The target is a B-like cyclin from Pentapetalae, one of the proteins that regulate the cell cycle by activating cyclin-dependent kinases. The site is a mostly helical surface with adjoining loops, and the binder is a 69-residue helical minibinder. All the structures and binding outcomes here are computed predictions, and none comes from an assay.

Target sequence: MDDDLSSSLLCHENETCLKEGGEELEYQFAGSQHDCGVSEDERVGILIEREIVLGFKRDESMVFGDWVKRARVEAINWILKTRATLGFRFETAYLSVTYFDRFLSRRSIDSEKSWAIRLLSIACLSLAAKMEECNVPGLSEFKLDDYSFEGKVIQKMELLVLSTLEWEMGIITPFDFLSYFITKFCKESPPSPIFYKTMQLIFTTMKEVNLMDHKPSVIAVAATLVAMDQQLTRDAVELKMSSIPQHRLLESKDVFEYYNLIQRLYEENTKSDTHTPIEMTESSRVTSSAAMTKRRRLTFSDDEGSSHGKGPPG

Starting binder: DFFEAAKEFFKEEYGDDYDALFELLDKLEELLKNPEYKKEYRLFTFVFLDFLNFNDLDIFKDLYDEFEE

Modelled complex:
Amino acid sequence: MDDDLSSSLLCHENETCLKEGGEELEYQFAGSQHDCGVSEDERVGILIEREIVLGFKRDESMVFGDWVKRARVEAINWILKTRATLGFRFETAYLSVTYFDRFLSRRSIDSEKSWAIRLLSIACLSLAAKMEECNVPGLSEFKLDDYSFEGKVIQKMELLVLSTLEWEMGIITPFDFLSYFITKFCKESPPSPIFYKTMQLIFTTMKEVNLMDHKPSVIAVAATLVAMDQQLTRDAVELKMSSIPQHRLLESKDVFEYYNLIQRLYEENTKSDTHTPIEMTESSRVTSSAAMTKRRRLTFSDDEGSSHGKGPPG
Amino acid sequence: DFFEAAKEFFKEEYGDDYDALFELLDKLEELLKNPEYKKEYRLFTFVFLDFLNFNDLDIFKDLYDEFEE
């Protein structure tokens, strides 16, 4: 069982996931990869040019109130914990938070309905997994400590997320650039410790809502540079930027400005326990107060009024 | 074609407003014509297969899979 479903689901991604660790190999019976470095340079350049349209699509300026900011932190922590339990990649977790943020920029949720935040988190994580993971669990496998949603309820929420985001699910994230920039900047060092540290910085930045209004490519470069060296001057950043083919697309000034923001965040978190990438800590207490003038309520009364956590399963 | 037949079946079988489902089917049909959106097509296919599973429509899973080949 798998022949037809594998073909229709493009199961070749399962093979890629199983061979993680830089599978740019000689088993390319269907194609040559001798120009991977040149092809990667071009691919990244195209992504940078497109990221304003796809990965950094600006919704209306949304001022998040204190409750939404706290709900967002809870959602991120739950997503990261659930990612680890289900074995998802960190890219998947980041993408799911991106979907979560975009949904909340377009719809409001009643502040007394914690179950709605969790249902949204589940739907966003499930959609991100369907987008990025080789092995996608069934909706019933997203069980919660506090809530138990039927798969059909989760599916209805997935459809609401899809329609709310206008079916534009191919969002560019910093993770689309991370391996490339680490490889370009870390030629002699083993990349694994830098990759892990850069990833931690990206998620720490993600928890700061006001730092999310930046191009994913800039976030990725700046986080990589901070992970490598927290003491770079403007001239040193410019020199590192000049070594990559896309330096004119990335604006060295923007990179250095964001480098400083991440570097200050790194120093604050170094004084606390922030080197753990999956930590349910108070690091998300970084705030910026905001007021919402008016929120649209969700149109699904079933989702809105349902307390499925005590779960009468169907 | 397959997508129109599926819409007619779902309209007759359920009779309710399934606007999101019909929009999903339209997106799947659109993406079949546009191979650069492989990840989106895969995502929407999973969503459709979940719908079929929760409504006991496994026979459509086989038909959809055969159509894709």
């Amino acid at each position: 069982m798998d022949d037809d479903l594998s073909s229709s689901l493009l199961c070749h991604e399962n093979e890629t996931c199983l061979k993680e660790g830089g599978e740019e190999l000689e088993y390319q019976f269907a194609g040559s990869q001798h120009d991977c470095g040149v092809s990667e340079d071009e691919r990244v350049g195209i992504l940078i040019e497109r990221e304003i349209v796809l990965g950094f699509k600006r919704d209306e300026s949304m001022v998040f109130g204190d409750w939404v900011k706290r709900a967002r932190v809870e959602a991120i922590n739950w997503i990261l914990k659930t990612r680890a339990t289900l074995g998802f990649r960190f890219e998947t977790a980041y993408l799911s938070v991106t979907y979560f943020d975009r949904f909340l920029s377009r719809r409001s949720i009643d502040s007394e309905k914690s179950w709605a935040i969790r249902l949204l988190s589940i739907a966003c994580l499930s959609l991100a997994a369907k987008m990025e993971e080789c092995n996608v669990p069934g909706l019933s496998e997203f069980k919660l400590d506090d809530y138990s949603f039927e798969g059909k309820v989760i599916q209805k929420m997935e459809l609401l997320v899809l329609s709310t985001l206008e079916w534009e699910m191919g969002i560019i994230t910093p993770f689309d650039f991370l391996s490339y920039f680490i490889t370009k900047f870390c030629k002699e060092s083993p990349p694994s410790p830098i990759f892990y540290k850069t990833m931690q910085l990206i998620f720490t930045t993600m928890k700061e809502v006001n730092l999310m209004d930046h191009k994913p490519s800039v976030i990725a470069v700046a986080a990589t540079l901070v992970a490598m060296d927290q003491q770079l001057t403007r001239d040193a950043v410019e020199l590192k930027m000049s070594s990559i083919p896309q330096h004119r697309l990335l604006e060295s000034k923007d990179v250095f400005e964001y480098y400083n923001l991440i570097q200050r965040l790194y120093e604050e978190n170094t004084k606390s326990d922030t080197h753990t990438p999956i930590e349910m800590t108070e690091s998300s207490r970084v705030t910026s107060s905001a007021a919402m003038t008016k929120r649209r309520r969700l149109t699904f009364s079933d989702d809105e009024g349902s307390s499925h956590g005590k779960g009468p399963p169907g | 074609d397959f997508f129109e037949a599926a819409k007619e079946f779902f309209k007759e079988e359920y009779g309710d407003d399934y606007d999101a489902l019909f929009e999903l089917l339209d997106k799947l049909e659109e993406l079949l014509k546009n191979p650069e959106y492989k990840k989106e097509y895969r995502l929407f296919t999973f969503v459709f297969l979940d719908f079929l599973n929760f409504n006991d429509l496994d026979i459509f899973k086989d038909l959809y899979d055969e159509f894709e080949e």

At the start, binder helix 3 lies across target residues K130, M131, L139, Q155 and L162, while helix 2 meets target L159 and W167. Every substitution is in the binder.

With A20→L + F46→L + D50→H in place, the binder is predicted to underperform the starting design, which remains the running best. H50 still touches target K130 and gains a backbone hydrogen bond with Q155, but the salt bridge that D50 made to K130 is gone. L46 loses target V136, L20 meets target L159 as alanine did, and the pose shifts. The missing charge pair is a plausible cause, though it isn't tested alone.

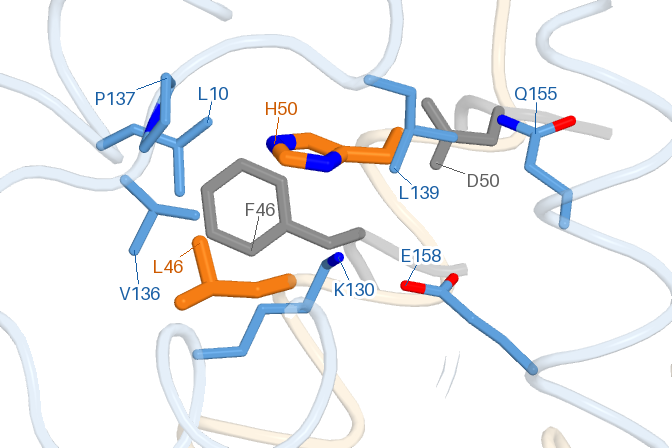
D50→H and F46→L near target K130, V136, L139 and Q155, with old side chains gray, new ones orange and target residues blue. Each close-up shows one of several predicted models, with close polar atoms joined by dashes; the text follows the consensus of the predictions, so the two can differ.

Binding is next evaluated for K27→E + L43→F + L49→A, which is predicted to hurt it badly. The binder can't be placed reliably, so there are no new contacts to read. Beforehand, K27 rests against target W167, L43 sits among target L127, K130, M131 and M169, and L49 has no steady partner. Crowding by the rigid ring or disturbance beside W167 could each contribute.

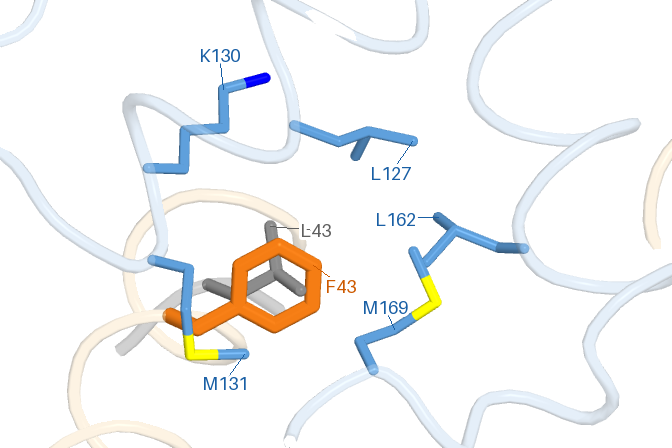
L43→F among target L127, K130, M131, L162 and M169.

Carrying F46→L + F54→V + Y64→F, the binder forms a modelled interaction stronger than that of the running best, and all three substitutions carry forward. V54 keeps target G151 and trades L139 for K152. L46 keeps target K130 while releasing V136, and position 64 stays off the interface. Smaller side chains may let helix 3 settle differently, since the pose shifts, but the contacts don't show which change helps.

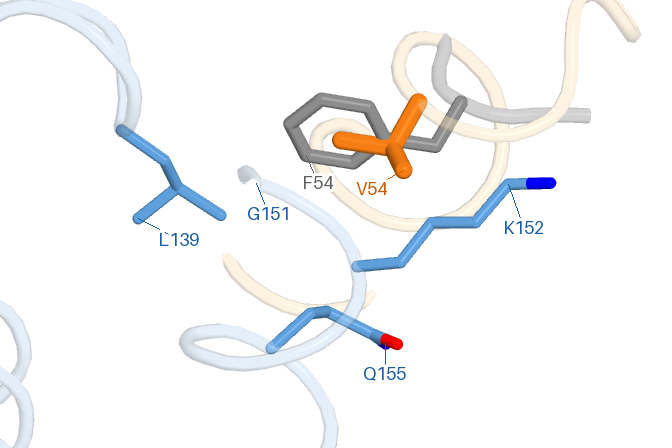
F54→V beside target L139, G151, K152 and Q155.

Against the target, the E40→V + F44→W variant is predicted to perform worse than the running best. F44 lies against both target L162 and W167, whereas tryptophan keeps only W167, and V40 leaves target M131 to graze W167. Helix 2 suffers too, with A20 losing target L159 and E23 losing its packing and hydrogen bond with W167. The bulkier indole may be levering the binder out of position.

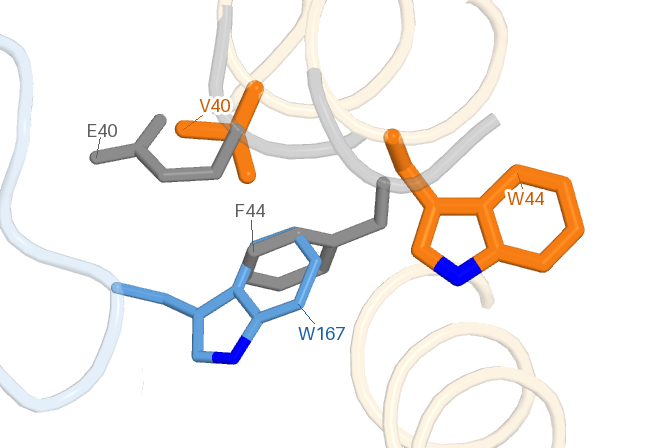
F44→W and E40→V near target W167, with the old binder superimposed on the new pose.

If the binder takes on R42→Q + F51→H + N55→D, its engagement is expected to be impaired. R42 hydrogen-bonds to the target backbone at K130, E133 and C134, and the shorter glutamine drops C134 while touching target L10. H51 keeps target Q155 and adds L159, but positions 54 and 55 both lose target K152. Other contacts appear as the pose moves, so the contacts give no clean explanation.

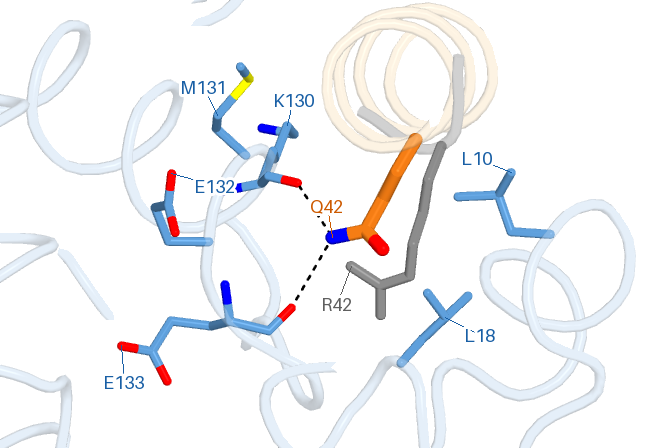
R42→Q near target L10, K130 and E133, with the old binder superimposed on the new pose.

With L43→E + L46→A in place, the binder is predicted to fall far short of the running best. No dependable bound arrangement emerges. Glutamate would put a charge among target L127, M131 and M169, where shedding its water is probably costly, and alanine would remove most of the side chain that lies along target K130.

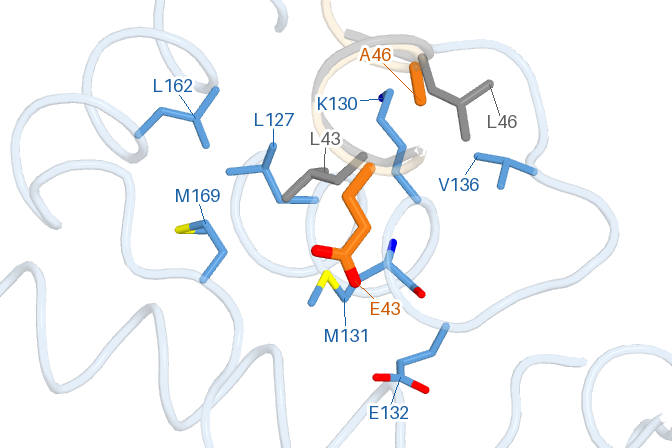
L43→E and L46→A overlaid on the earlier pose, near target L127, K130, M131 and M169.

Binding is evaluated for L32→K + V54→F, which in the prediction makes little difference, so the running best stays. Position 32 has no steady target contact either way. F54 regains target L139 in place of K152, which now hydrogen-bonds to binder N55. Position 54 seems to accept either hydrophobic residue, which cautions against crediting valine alone for the earlier gain.

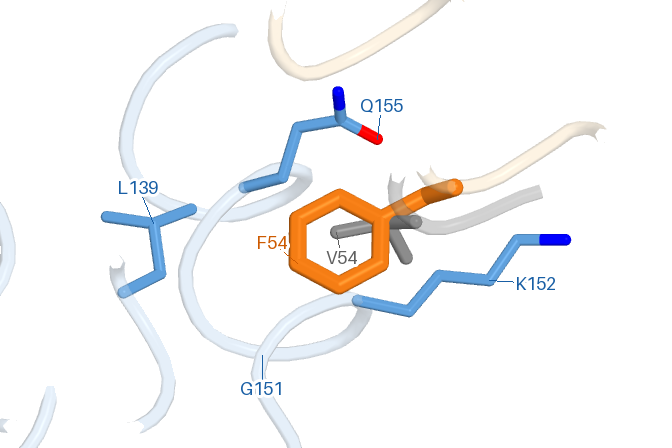
V54→F beside target L139, G151, K152 and Q155.

Carrying P35→R + V47→R, the binder has a far weaker predicted interaction than the running best. Its position on the target becomes uncertain. P35 is in a loop with no steady target contact, while V47 fits against target K130 and L162. Arginine at 47 would bring bulk and positive charge next to a lysine, making it the likelier culprit, although losing proline could also loosen the loop.

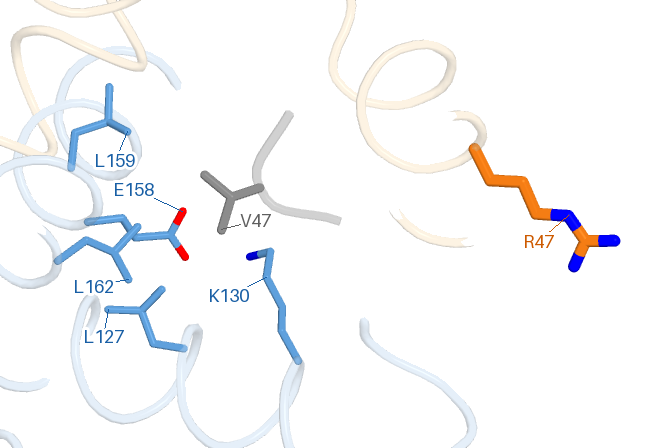
V47→R overlaid on the earlier pose, near target L127, K130, E158 and L162.

The E40→N + R42→H + L43→I variant performs far worse than the running best in the prediction. I43 keeps the same neighbors as leucine, but H42 holds the target backbone only at K130, and N40 leaves target M131 for a hydrogen bond to the W167 backbone. Binder A20 and E23 lose their partners as the pose shifts. Histidine's short reach may matter, though the other substitutions can't be cleared.

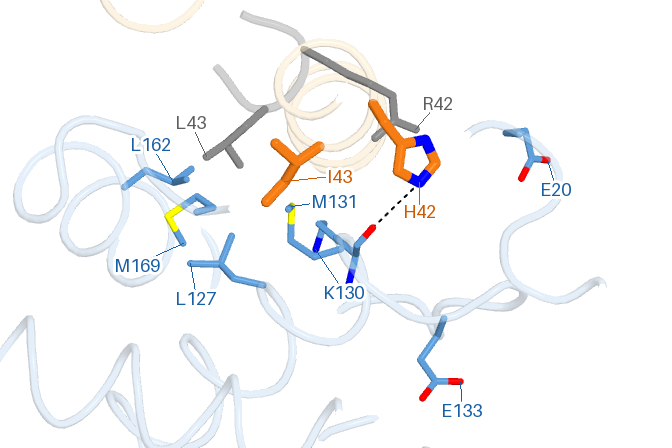
L43→I and R42→H near target L127, K130, M131, E133 and M169.

If the binder takes on E23→Q + E40→V, its engagement is expected to be roughly preserved, and neither substitution is kept. Q23 retains the packing and hydrogen bond with target W167, so that contact apparently needs no charge. V40 stays against target M131, and binder Y18 picks up target K156. Since valine is tolerated here, F44→W becomes the stronger suspect in their earlier pairing.

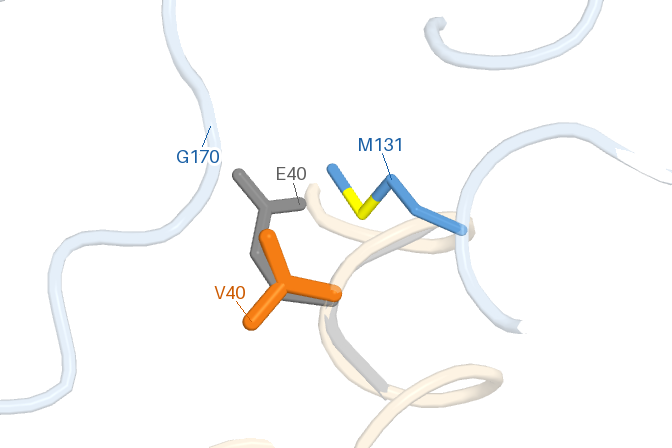
E40→V near target M131 and G170, with the old binder superimposed on the new pose.

With R42→Y + F44→L + V47→L in place, the binder is predicted to underperform the running best by a wide margin. Tyrosine only brushes the target backbone that arginine hydrogen-bonded, and L44 only skims target W167. L47 reaches target W167 and Q155, but neither 44 nor 47 now contacts target L162, and binder A20 and E23 disengage. Losing polar anchoring and hydrophobic fit together probably explains the large drop.

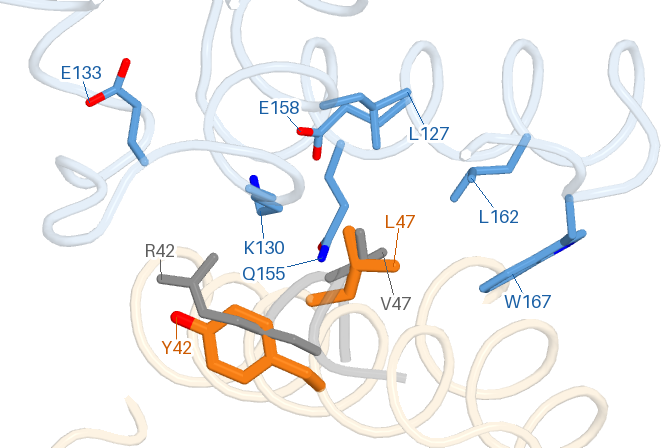
V47→L and R42→Y near target K130, E133, Q155, L162 and W167.

Binding is evaluated for K27→R + K39→P + F44→K, which is computed to hurt it severely. R27 lets go of target W167, and P39 keeps target M131 but loses the salt bridge to E132. K44 retains target W167 without L162, and binder A20 and E23 again detach. Lysine is probably a poor stand-in for a ring on this nonpolar patch, and proline may also disturb helix 3.

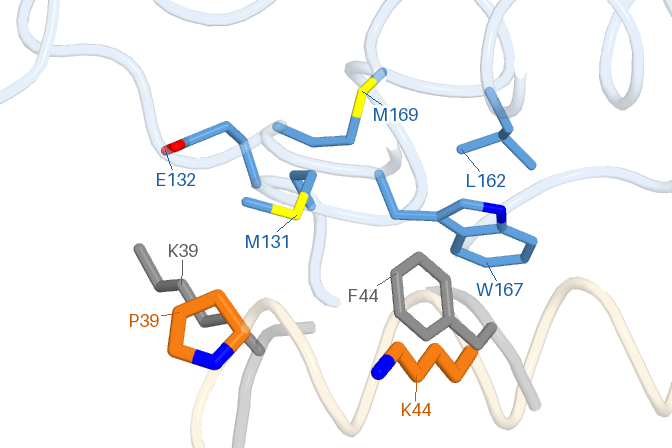
F44→K and K39→P near target M131, E132, L162, W167 and M169.

Carrying L43→F + V54→G, the binder forms a weaker modelled interaction than the running best. F43 keeps leucine's neighbors and adds target L162, but binder F44 and V47 both lose that same residue, suggesting that the ring gains its contact at their expense. Glycine gives up target G151 and K152 for a glancing contact with Q155, and may destabilize the helix.

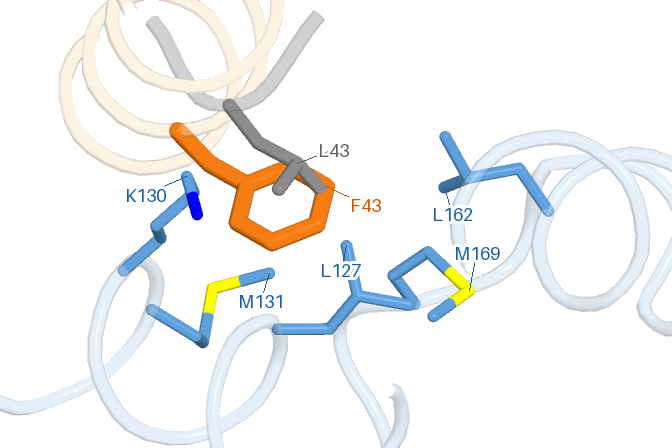
L43→F surrounded by target L127, K130, M131, L162 and M169.

Against the target, the A20→E + L43→V variant is predicted to perform better than the running best, and takes its place. V43 keeps target K130 and M131 while giving up L127 and M169, and E20 still lies against target L159. In the shifted pose, binder E40 leaves M131, but the binder's loop residue Y18 hydrogen-bonds to target Q155 and settles against K156 and L159. The smaller side chain at 43 may permit this seating, though its effect can't be separated from that of E20.

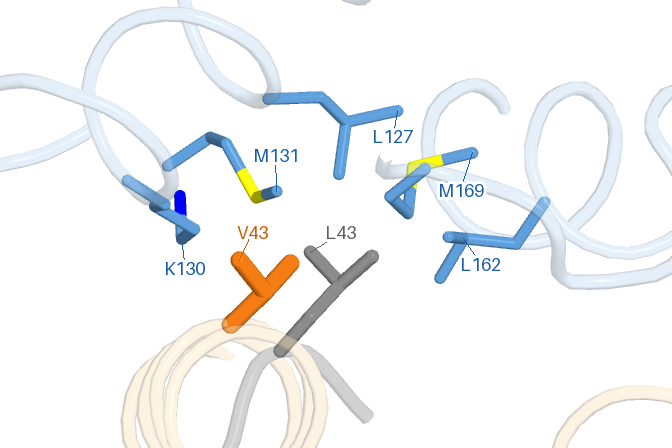
L43→V near target L127, K130, M131, L162 and M169.

If the binder takes on L21→E + D50→Y + N55→H, its engagement is expected to be greatly impaired. The complex has no trustworthy geometry to inspect. In the running best, L21 and N55 make only slight target contact, whereas D50 pairs with target K130. Tyrosine can't make that salt bridge, and a charge at 21 might also upset the binder's own packing.

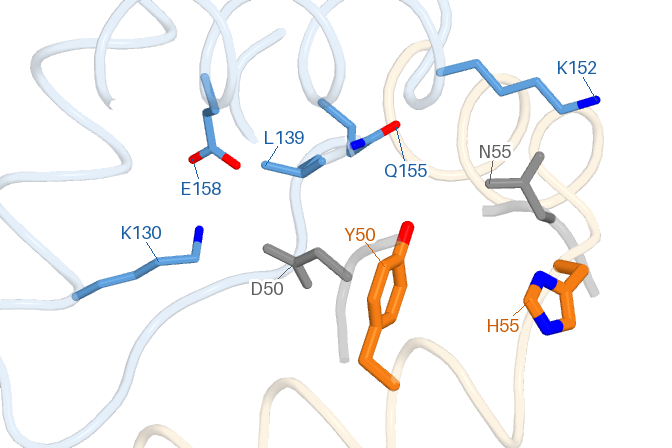
D50→Y and N55→H overlaid on the earlier pose, near target K130, L139, K152 and Q155.

With R42→P + D50→K + N55→Q in place, the binder is predicted to fall far below the running best. Again it can't be placed with any certainty. Proline removes arginine's hydrogen bonds and may kink helix 3, while N55 has little contact to lose. K50 would relieve the like-charge pairing with target E158, but probably turns attraction to target K130 into repulsion.

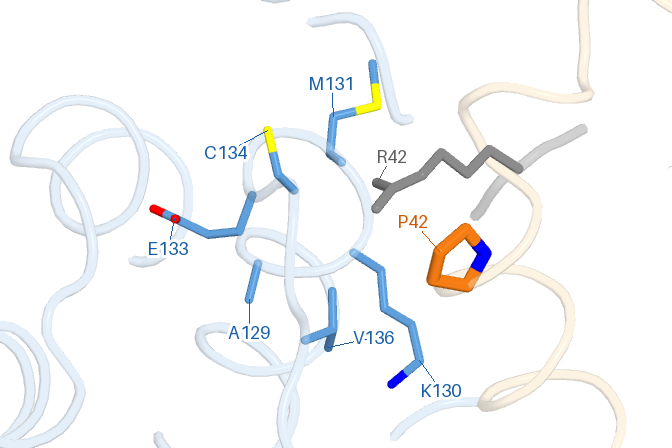
R42→P overlaid on the earlier pose, near target K130, M131, E133 and C134.

The best design overall carries A20→E + L43→V + F46→L + F54→V + Y64→F. It is predicted to bind better than the start, with a confidently modelled interface.

Final sequence: DFFEAAKEFFKEEYGDDYDELFELLDKLEELLKNPEYKKEYRVFTLVFLDFLNVNDLDIFKDLFDEFEE

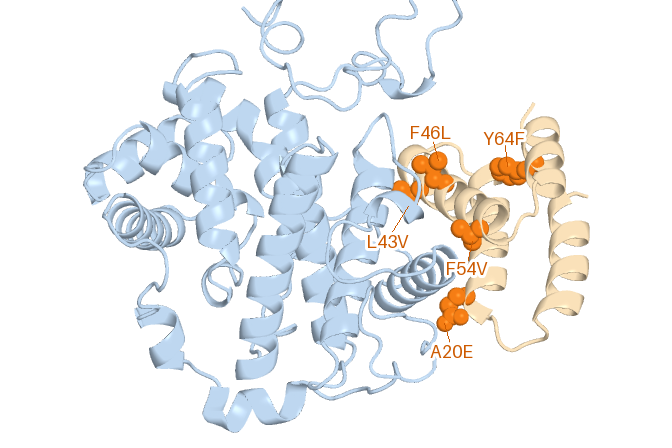
The final complex, with the target pale blue, the binder pale orange and side chains that differ from the start as orange spheres.

Because the substitutions come in groups, the preferences at each position are inferences. The predictions favor a helix 3 that surrounds target K130, with binder R42 hydrogen-bonding to its backbone, D50 pairing with its charge, and modest hydrophobic residues at 43, 46 and 47 lying alongside. They also favor binder F44 across target L162, W167 and M169, with K39 paired to target E132, F51 against target Q155, and either valine or phenylalanine at 54. On the other flank, they favor keeping helix 2 against target L159 and W167, with glutamate or glutamine at 23, and letting binder Y18 reach the surface. They argue against charges or extra bulk at 43, 44 and 47, against replacing R42 or D50, and against changes that pull binder positions 20 and 23 off the target.